# Fitting a Helical Minibinder to a KfrB Domain

A binder for this bacterial KfrB domain-containing protein faces a mixed surface of strands and loops, where nonpolar side chains lie close to charged and polar ones. The chemical problem is to cover the former without stripping water from the latter and leaving them unpaired.

Target sequence: MKERLVVMNGQRVVQTSWGTPDEKNDMVGKANGVKPGVYNLHSASEADKKKSHEGQIVHSDKGAIYQKAGSYLVKHKPSDFDILPFAGSTVKISYSERGRAVTEAASQQQSRGLSR

Starting sequence of the 89-residue minibinder: SMAEIRRLTREAYRLIAELIQLSKEGRTGSPEAKRKIKRLMEVMVQLNRLGAPNKTQFRLIGKIREVGELFEGSKFFERNLEKFFKSDD

Folding the sequences together gives this model.
């Protein structure tokens, strides 16, 4: 089933079954800092556990955590995480040798109103 | 105004239909297609600035994304869509 996330006007909306009587626009949350745009959730690639992936978490559901990493949308299994990253956070995700996700903030030195 | 929102919404759907037709004719790279893509995204900016209902705007974006699938590989299409999302901030 094709699913896409549209982020616009302060909202994140999941669209499914478009062009049919069963068309849905499900508001799944506030934008929460997710960059406005269209994210094709159905075409996300499974994260390569041999690499690190850096970028913004755009959406999460019971089946996947979706991260915009460069030009790609990658998905991670929630069961691999001890602490789930939330939509809007910008993180670096890597995997241990045992396959557990390790999450680091992309910028720990940026704080309230201070920096260039 | 509500009247301008309705007029622009009708224009957006007309442009979408015309772009779909151009795709069927194999004319996705034509100057006509490019002009209509630019105008469509301009209409979307205007609808956003006028405060058109969110439901209307999200439905139109969904339709525009469907057009983008017919225009697969068009950097022109993708750049114009990106401009819209940057400009609505």

All structures here are modeled, and the effects on binding are estimates that no experiment has tested. Each mutant carries one or more swaps in the binder and is compared with the baseline, the best design up to that point.

## The nonpolar patch and its charged neighbors

The first mutant changes aspartate 88 to tyrosine in helix 4, where the aspartate only grazes target Met8, Asn9 and Pro36. The variant shows far poorer predicted binding and is set aside. It yields no reliable model of the complex, so any explanation is tentative, but a large, rigid ring may not fit here.

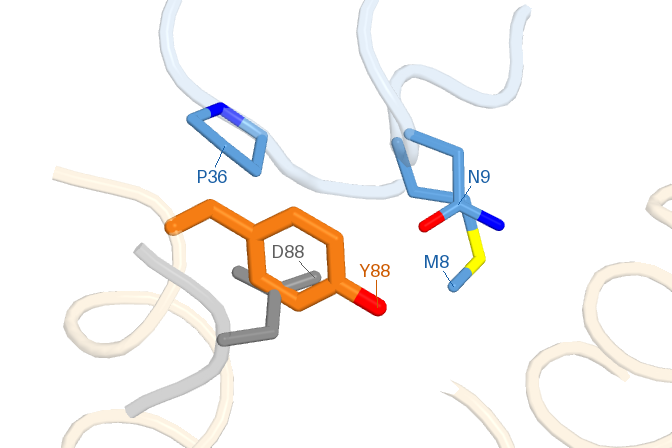
Aspartate 88 to tyrosine, with the old side chain in gray, the new one in orange, and target Met8, Asn9 and Pro36 in blue. Here and below, any dashes link polar atoms that lie close in one sampled model; the text follows the consensus of the predictions, so the two can differ.

In helix 3, glutamate 69 to histidine replaces an acid that forms salt bridges with target Lys2 and Arg4. Checked in silico, the swap looks like a severe downgrade, and the binder's placement becomes uncertain. Histidine is mostly uncharged at neutral pH and probably cannot stand in for a carboxylate beside two positive groups.

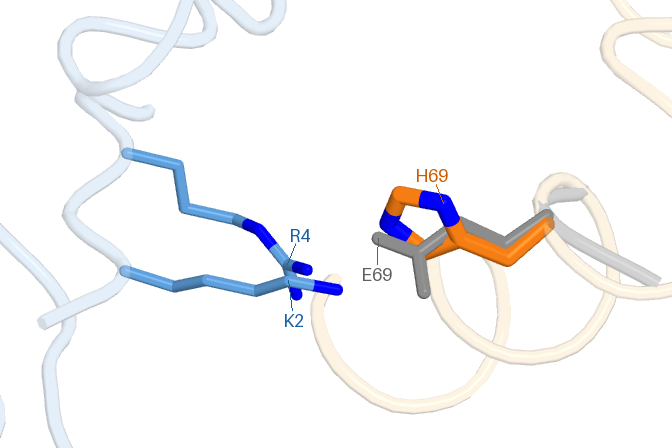
Glutamate 69 to histidine, overlaid on the baseline pose near target Lys2 and Arg4.

Phenylalanine 58 to tyrosine alters a helix 3 residue that rests against target Val6, Met8 and Val13 and makes a backbone hydrogen bond with target Gln15. The swap seems to hurt predicted binding badly, leaving no dependable contacts to inspect. A buried hydroxyl needs a hydrogen-bond partner, which this baseline may not position it to reach.

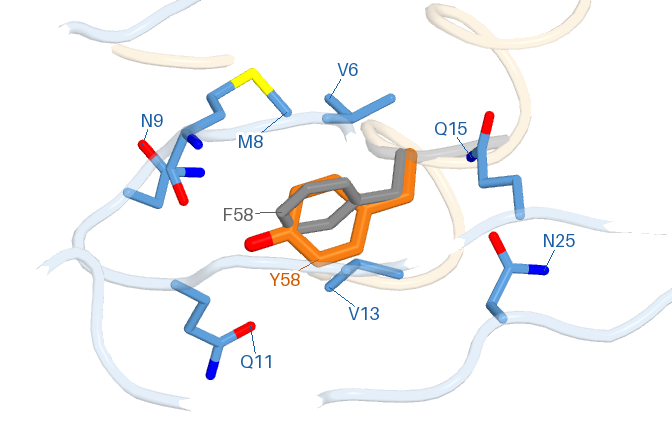
Phenylalanine 58 to tyrosine, overlaid on the baseline pose near target Val6, Met8, Val13 and Gln15.

Phenylalanine 58 to isoleucine puts a branched aliphatic group in place of the ring on that same nonpolar patch. This variant shows much weaker computed binding, with no well-defined docking. Both residues are hydrophobic, which suggests that the ring's flat shape and reach matter.

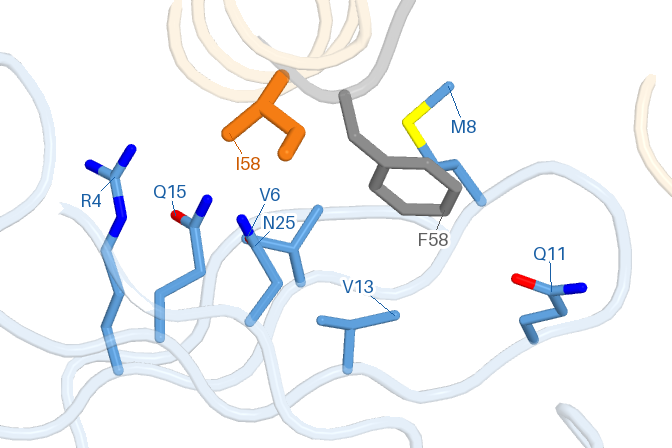
Phenylalanine 58 to isoleucine, with target Val6, Met8, Val13 and Gln15.

Binder Phe84, in helix 4, also leans on target Met8. The next mutant changes phenylalanine 84 to lysine, and in silico it looks like a major downgrade. No trustworthy complex emerges, plausibly because a charged amine is costly to bury against methionine.

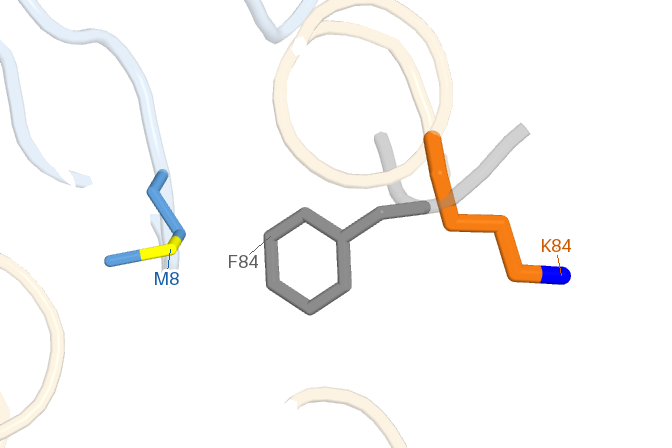
Phenylalanine 84 to lysine, overlaid on the baseline pose near target Met8.

A double mutant in helix 3 combines glycine 62 to lysine with glutamate 69 to tyrosine. The glycine makes a backbone hydrogen bond with target Arg4, and the glutamate pairs with target Lys2 and Arg4. Together the swaps seem very harmful to modeled binding, and the binder finds no convincing position. Adding a positive charge while removing a negative one probably suits this basic region poorly, though neither swap can be blamed alone.

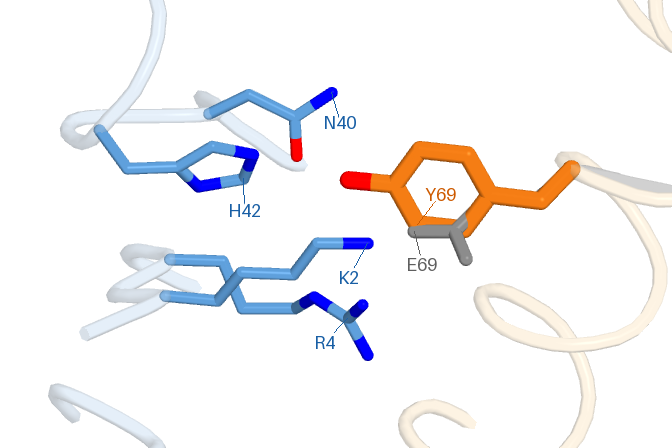
Glutamate 69 to tyrosine, overlaid on the baseline pose near target Lys2, Arg4, Asn40 and His42.

Phenylalanine 84 to isoleucine exchanges the ring touching target Met8 for a smaller nonpolar group. The variant shows far poorer predicted binding, and its interface cannot be placed reliably. Since isoleucine and lysine both fare badly, loss of the ring is a likelier common cause than charge.

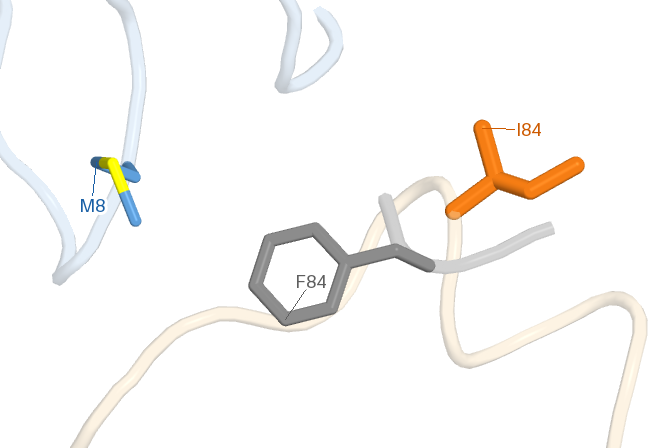
Phenylalanine 84 to isoleucine, with target Met8.

Phenylalanine 58 to tryptophan enlarges the ring lying on target Val6, Met8 and Val13. By computation this looks like a steep downgrade, again without a credible bound arrangement. Aromatic character alone appears insufficient, and the fused rings may be too bulky for the space.

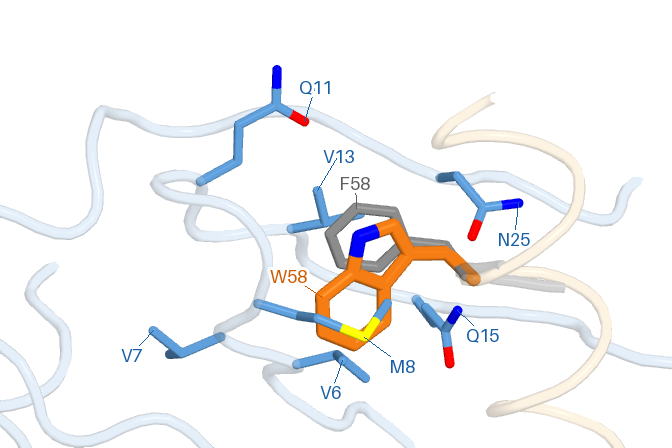
Phenylalanine 58 to tryptophan, overlaid on the baseline pose near target Val6, Met8, Val13 and Gln15.

The next mutant pairs glutamate 69 to aspartate with aspartate 89 to glutamate. One swap shortens the partner of target Lys2 and Arg4, and the other lengthens a terminal loop residue that brushes target Pro36. The pair seems to help predicted binding greatly, and both swaps enter the baseline. Neither new residue holds a steady target contact, although binder Glu66 gains a salt bridge with target Arg4. The charges may have settled into a better arrangement, but the contacts do not reveal which swap is responsible.

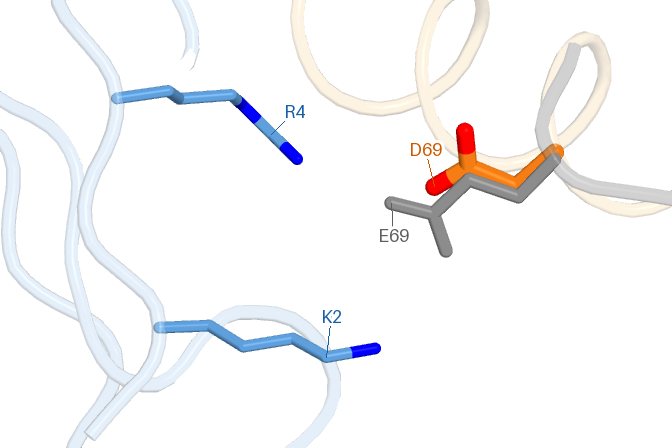
Glutamate 69 to aspartate, with target Lys2 and Arg4.

## Along the face of helix 3

Lysine 63 to arginine keeps the positive charge at a position with no stable target contact. The variant shows essentially unchanged predicted binding, so lysine stays. The arginine only skims target Arg4, while binder Arg59 gains a salt bridge with target Glu23 and binder Ile61 loses its packing against target Val6. These shifts may offset each other.

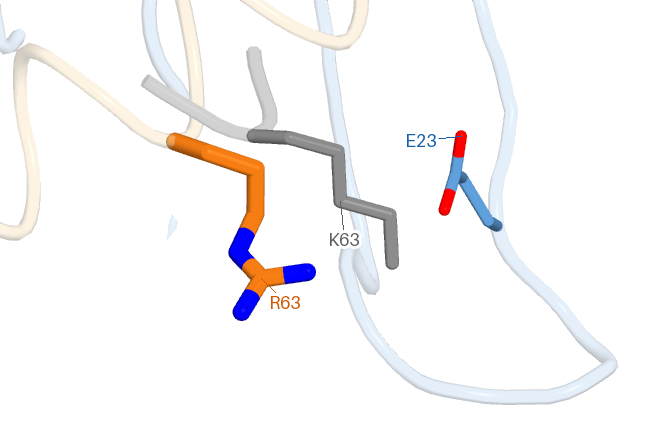
Lysine 63 to arginine, with target Glu23.

Phenylalanine 58 to methionine substitutes a flexible chain for the ring covering target Val6, Met8 and Val13. Checked in silico, it looks like a large downgrade, with no secure binding geometry. As with isoleucine, a nonpolar chain apparently cannot reproduce the fit of a six-membered ring.

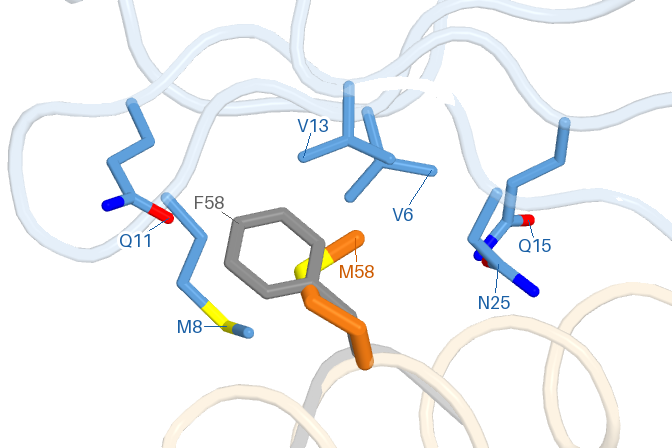
Phenylalanine 58 to methionine, overlaid on the baseline pose near target Val6, Met8, Val13 and Gln15.

One helical turn along, isoleucine 61 to aspartate changes a residue nestled against target Val6 and Met8. The swap seems to damage modeled binding severely, and the complex is left poorly defined. Aspartate probably both gives up nonpolar contact and brings a charge where little can compensate for it.

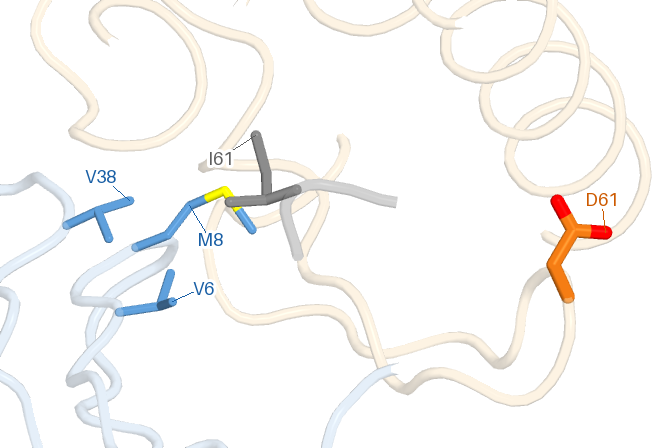
Isoleucine 61 to aspartate, overlaid on the baseline pose near target Val6, Met8 and Val38.

Glutamate 66 to tyrosine replaces an acid that pairs with target Arg4 and lies against target Trp18. The variant shows better predicted binding and becomes the baseline. The tyrosine settles on target Gly19, and new salt bridges join binder Lys63 to target Glu23 and binder Asp69 to target Arg4. That arginine also loses its backbone hydrogen bond with binder Gly62 and now sits near the like charge of binder Arg65. The likely benefit is that a ring covers the target loop while another acid takes over the charge pairing.

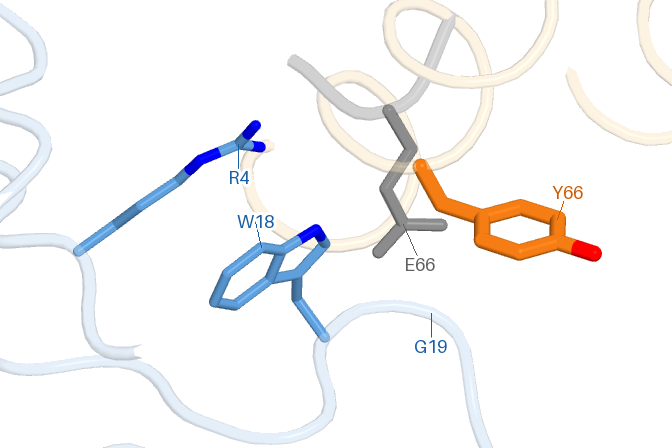
Glutamate 66 to tyrosine, with target Arg4, Trp18 and Gly19.

Arginine 65 to leucine changes the residue that touches target Val38 and lies close to target Arg4. In silico it looks like an upgrade, and it is carried forward. Leucine keeps the Val38 contact, adds packing against target Trp18 and makes a backbone hydrogen bond with Arg4. Relief of charge repulsion and a better nonpolar fit may both contribute.

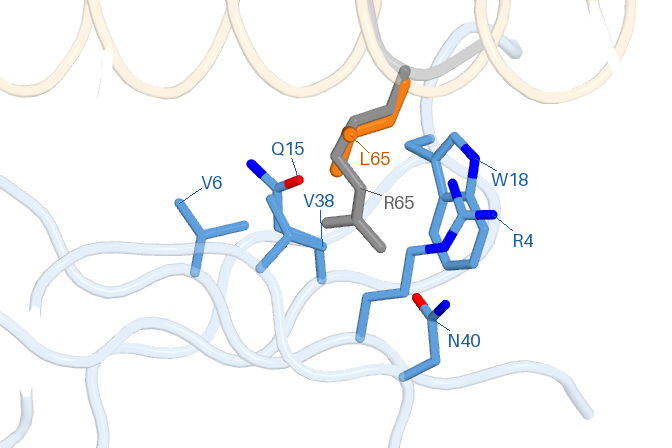
Arginine 65 to leucine, with target Arg4, Trp18 and Val38.

Aspartate 69 to alanine comes together with leucine 81 to glutamate in helix 4. The aspartate has a salt bridge with target Arg4 and a hydrogen bond with target Trp18, whereas the leucine just reaches target Val38. The combination seems to hurt predicted binding greatly and is dropped. Neither replacement keeps a lasting target contact. Losing the acid is a plausible cause, in line with the histidine mutant at 69, but the new charge at 81 could also be costly.

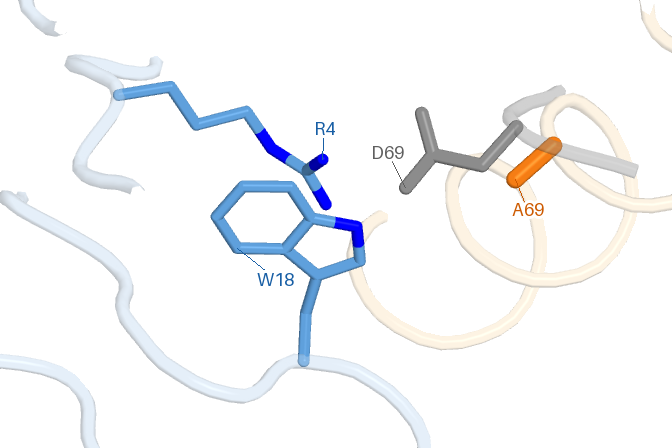
Aspartate 69 to alanine, with target Arg4 and Trp18.

Glycine 62 to histidine adds a side chain where the binder makes only glancing contact with target Gln15, Trp18 and Gly19. The variant shows better computed binding and is the new baseline. Histidine fits against target Gln15, Trp18 and Glu23, and forms hydrogen bonds with Trp18 and the backbone of target Thr16. Binder Asp69 trades its hydrogen bond with Trp18 for packing and a salt bridge with target Lys2, and binder Leu65 loses its backbone bond with target Arg4. A compact polar ring probably fills vacant space while satisfying the groups around it.

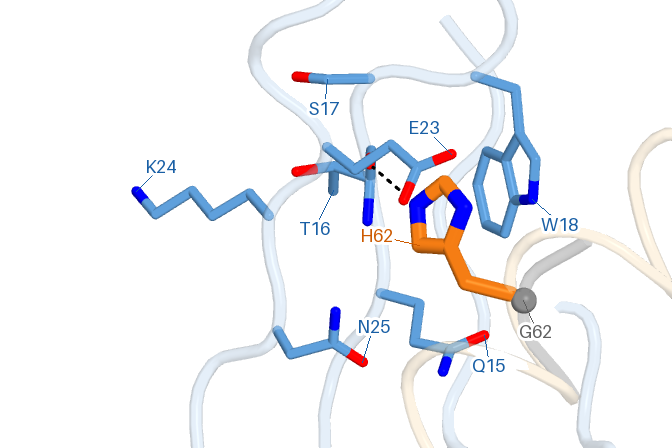
Glycine 62 to histidine, with target Gln15, Thr16, Trp18 and Glu23.

## Around target Met8 and Pro36

Phenylalanine 58 to tyrosine is now made in this baseline, where the ring contacts target Val6, Met8, Gln11 and Val13. Checked in silico, it looks like a wash, and phenylalanine stays. Tyrosine preserves the packing and the backbone bond with target Gln15, and adds hydrogen bonds to the backbone of Met8 and Gln11, which may merely repay the cost of burying its hydroxyl. The same swap is predicted to be very damaging in the starting design, so tolerance appears to depend on the surrounding interface.

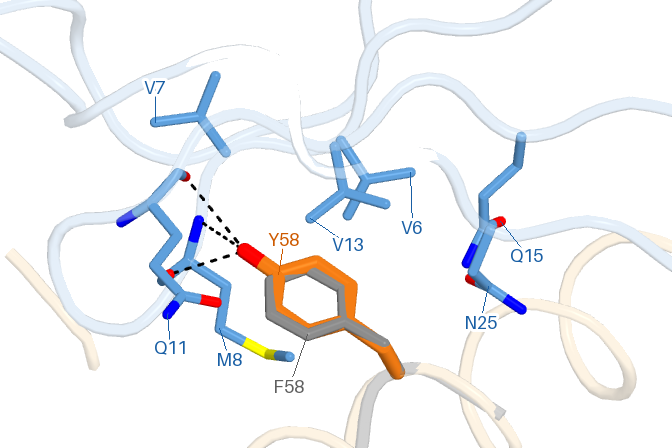
Phenylalanine 58 to tyrosine, with target Val6, Met8, Gln11 and Val13.

Aspartate 88 to leucine replaces a helix 4 residue that now presses on target Met8 and hydrogen-bonds to the backbone of target Asn9. The swap seems not to matter for predicted binding and is not kept. Leucine contacts target Met8 and Pro36, while binder Gln57 gains packing against Met8 and binder Phe85 loses it. Added nonpolar contact may roughly balance the lost hydrogen bond.

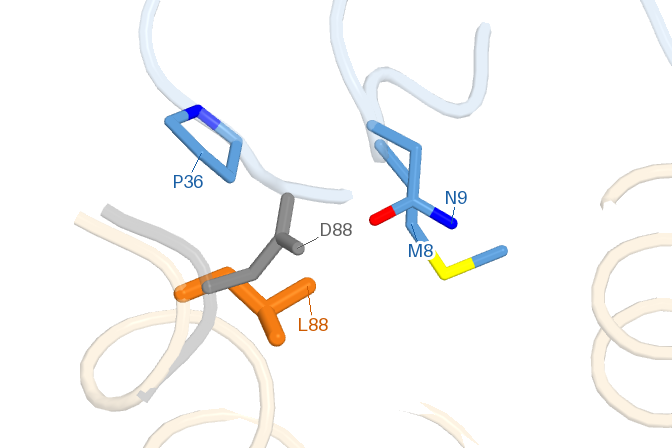
Aspartate 88 to leucine, with target Met8, Asn9 and Pro36.

Phenylalanine 85 to threonine, also in helix 4, replaces a ring spanning target Val6, Met8, Pro36, Gly37 and Val38. The variant shows poorer predicted binding, and the baseline stands. Threonine makes only faint contact with the last three of these, although binder Gln57 gains packing against Met8. The small polar side chain is probably too short to cover this surface.

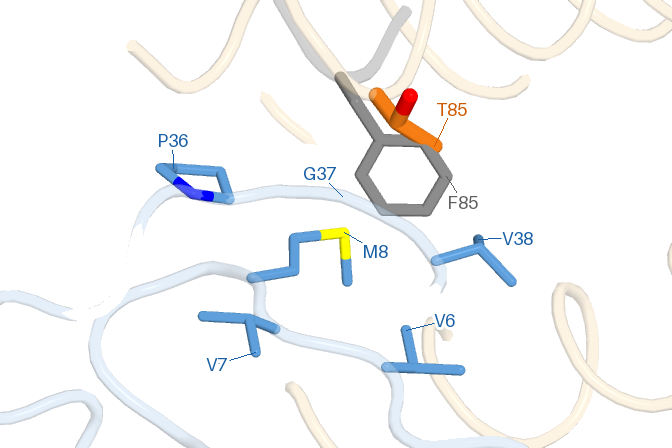
Phenylalanine 85 to threonine, with target Val6, Met8, Pro36, Gly37 and Val38.

## The whole interface

The best design of the series carries glycine 62 to histidine, arginine 65 to leucine, glutamate 66 to tyrosine, glutamate 69 to aspartate and aspartate 89 to glutamate. It is predicted to bind far better than the start, and its interface is modeled with confidence.

Final sequence: SMAEIRRLTREAYRLIAELIQLSKEGRTGSPEAKRKIKRLMEVMVQLNRLGAPNKTQFRLIHKILYVGDLFEGSKFFERNLEKFFKSDE

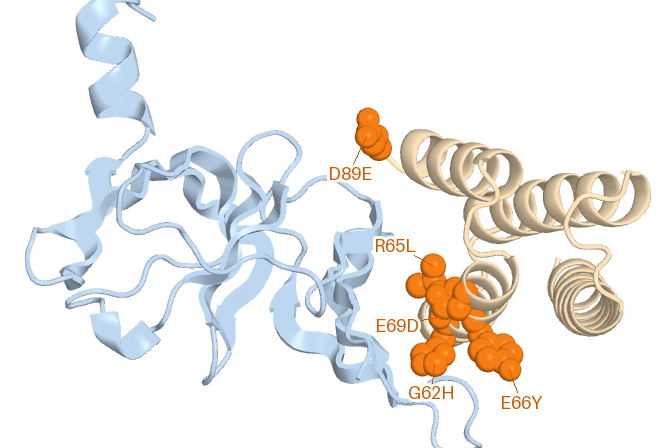
The final complex, with the target in pale blue, the binder in pale orange and side chains that differ from the start as orange spheres.

The predictions favor a nonpolar cluster of binder Phe58, Ile61, Phe84 and Phe85 around target Met8. Position 58 calls for a six-membered aromatic ring, with tyrosine tolerated in only one of two settings. Nearby, binder Asn48, Asn54 and Gln57 hydrogen-bond to target Asn9, though no mutant tests their importance.

Around target Trp18, the models prefer histidine at 62, leucine at 65 and tyrosine at 66. Complementary charges complete the interface: binder Asp69 pairs with target Lys2 and Arg4, binder Lys63 with target Glu23, and binder Glu89 with target Lys35. Position 63 also accepts arginine, and position 88 accepts leucine as well as aspartate.

The predictions argue against charges in the nonpolar cluster, smaller replacements for its rings, tryptophan at 58 and, at least in the starting design, tyrosine at 88. Near target Arg4, they favor keeping an acid at binder position 69 and avoiding a positive charge at 65.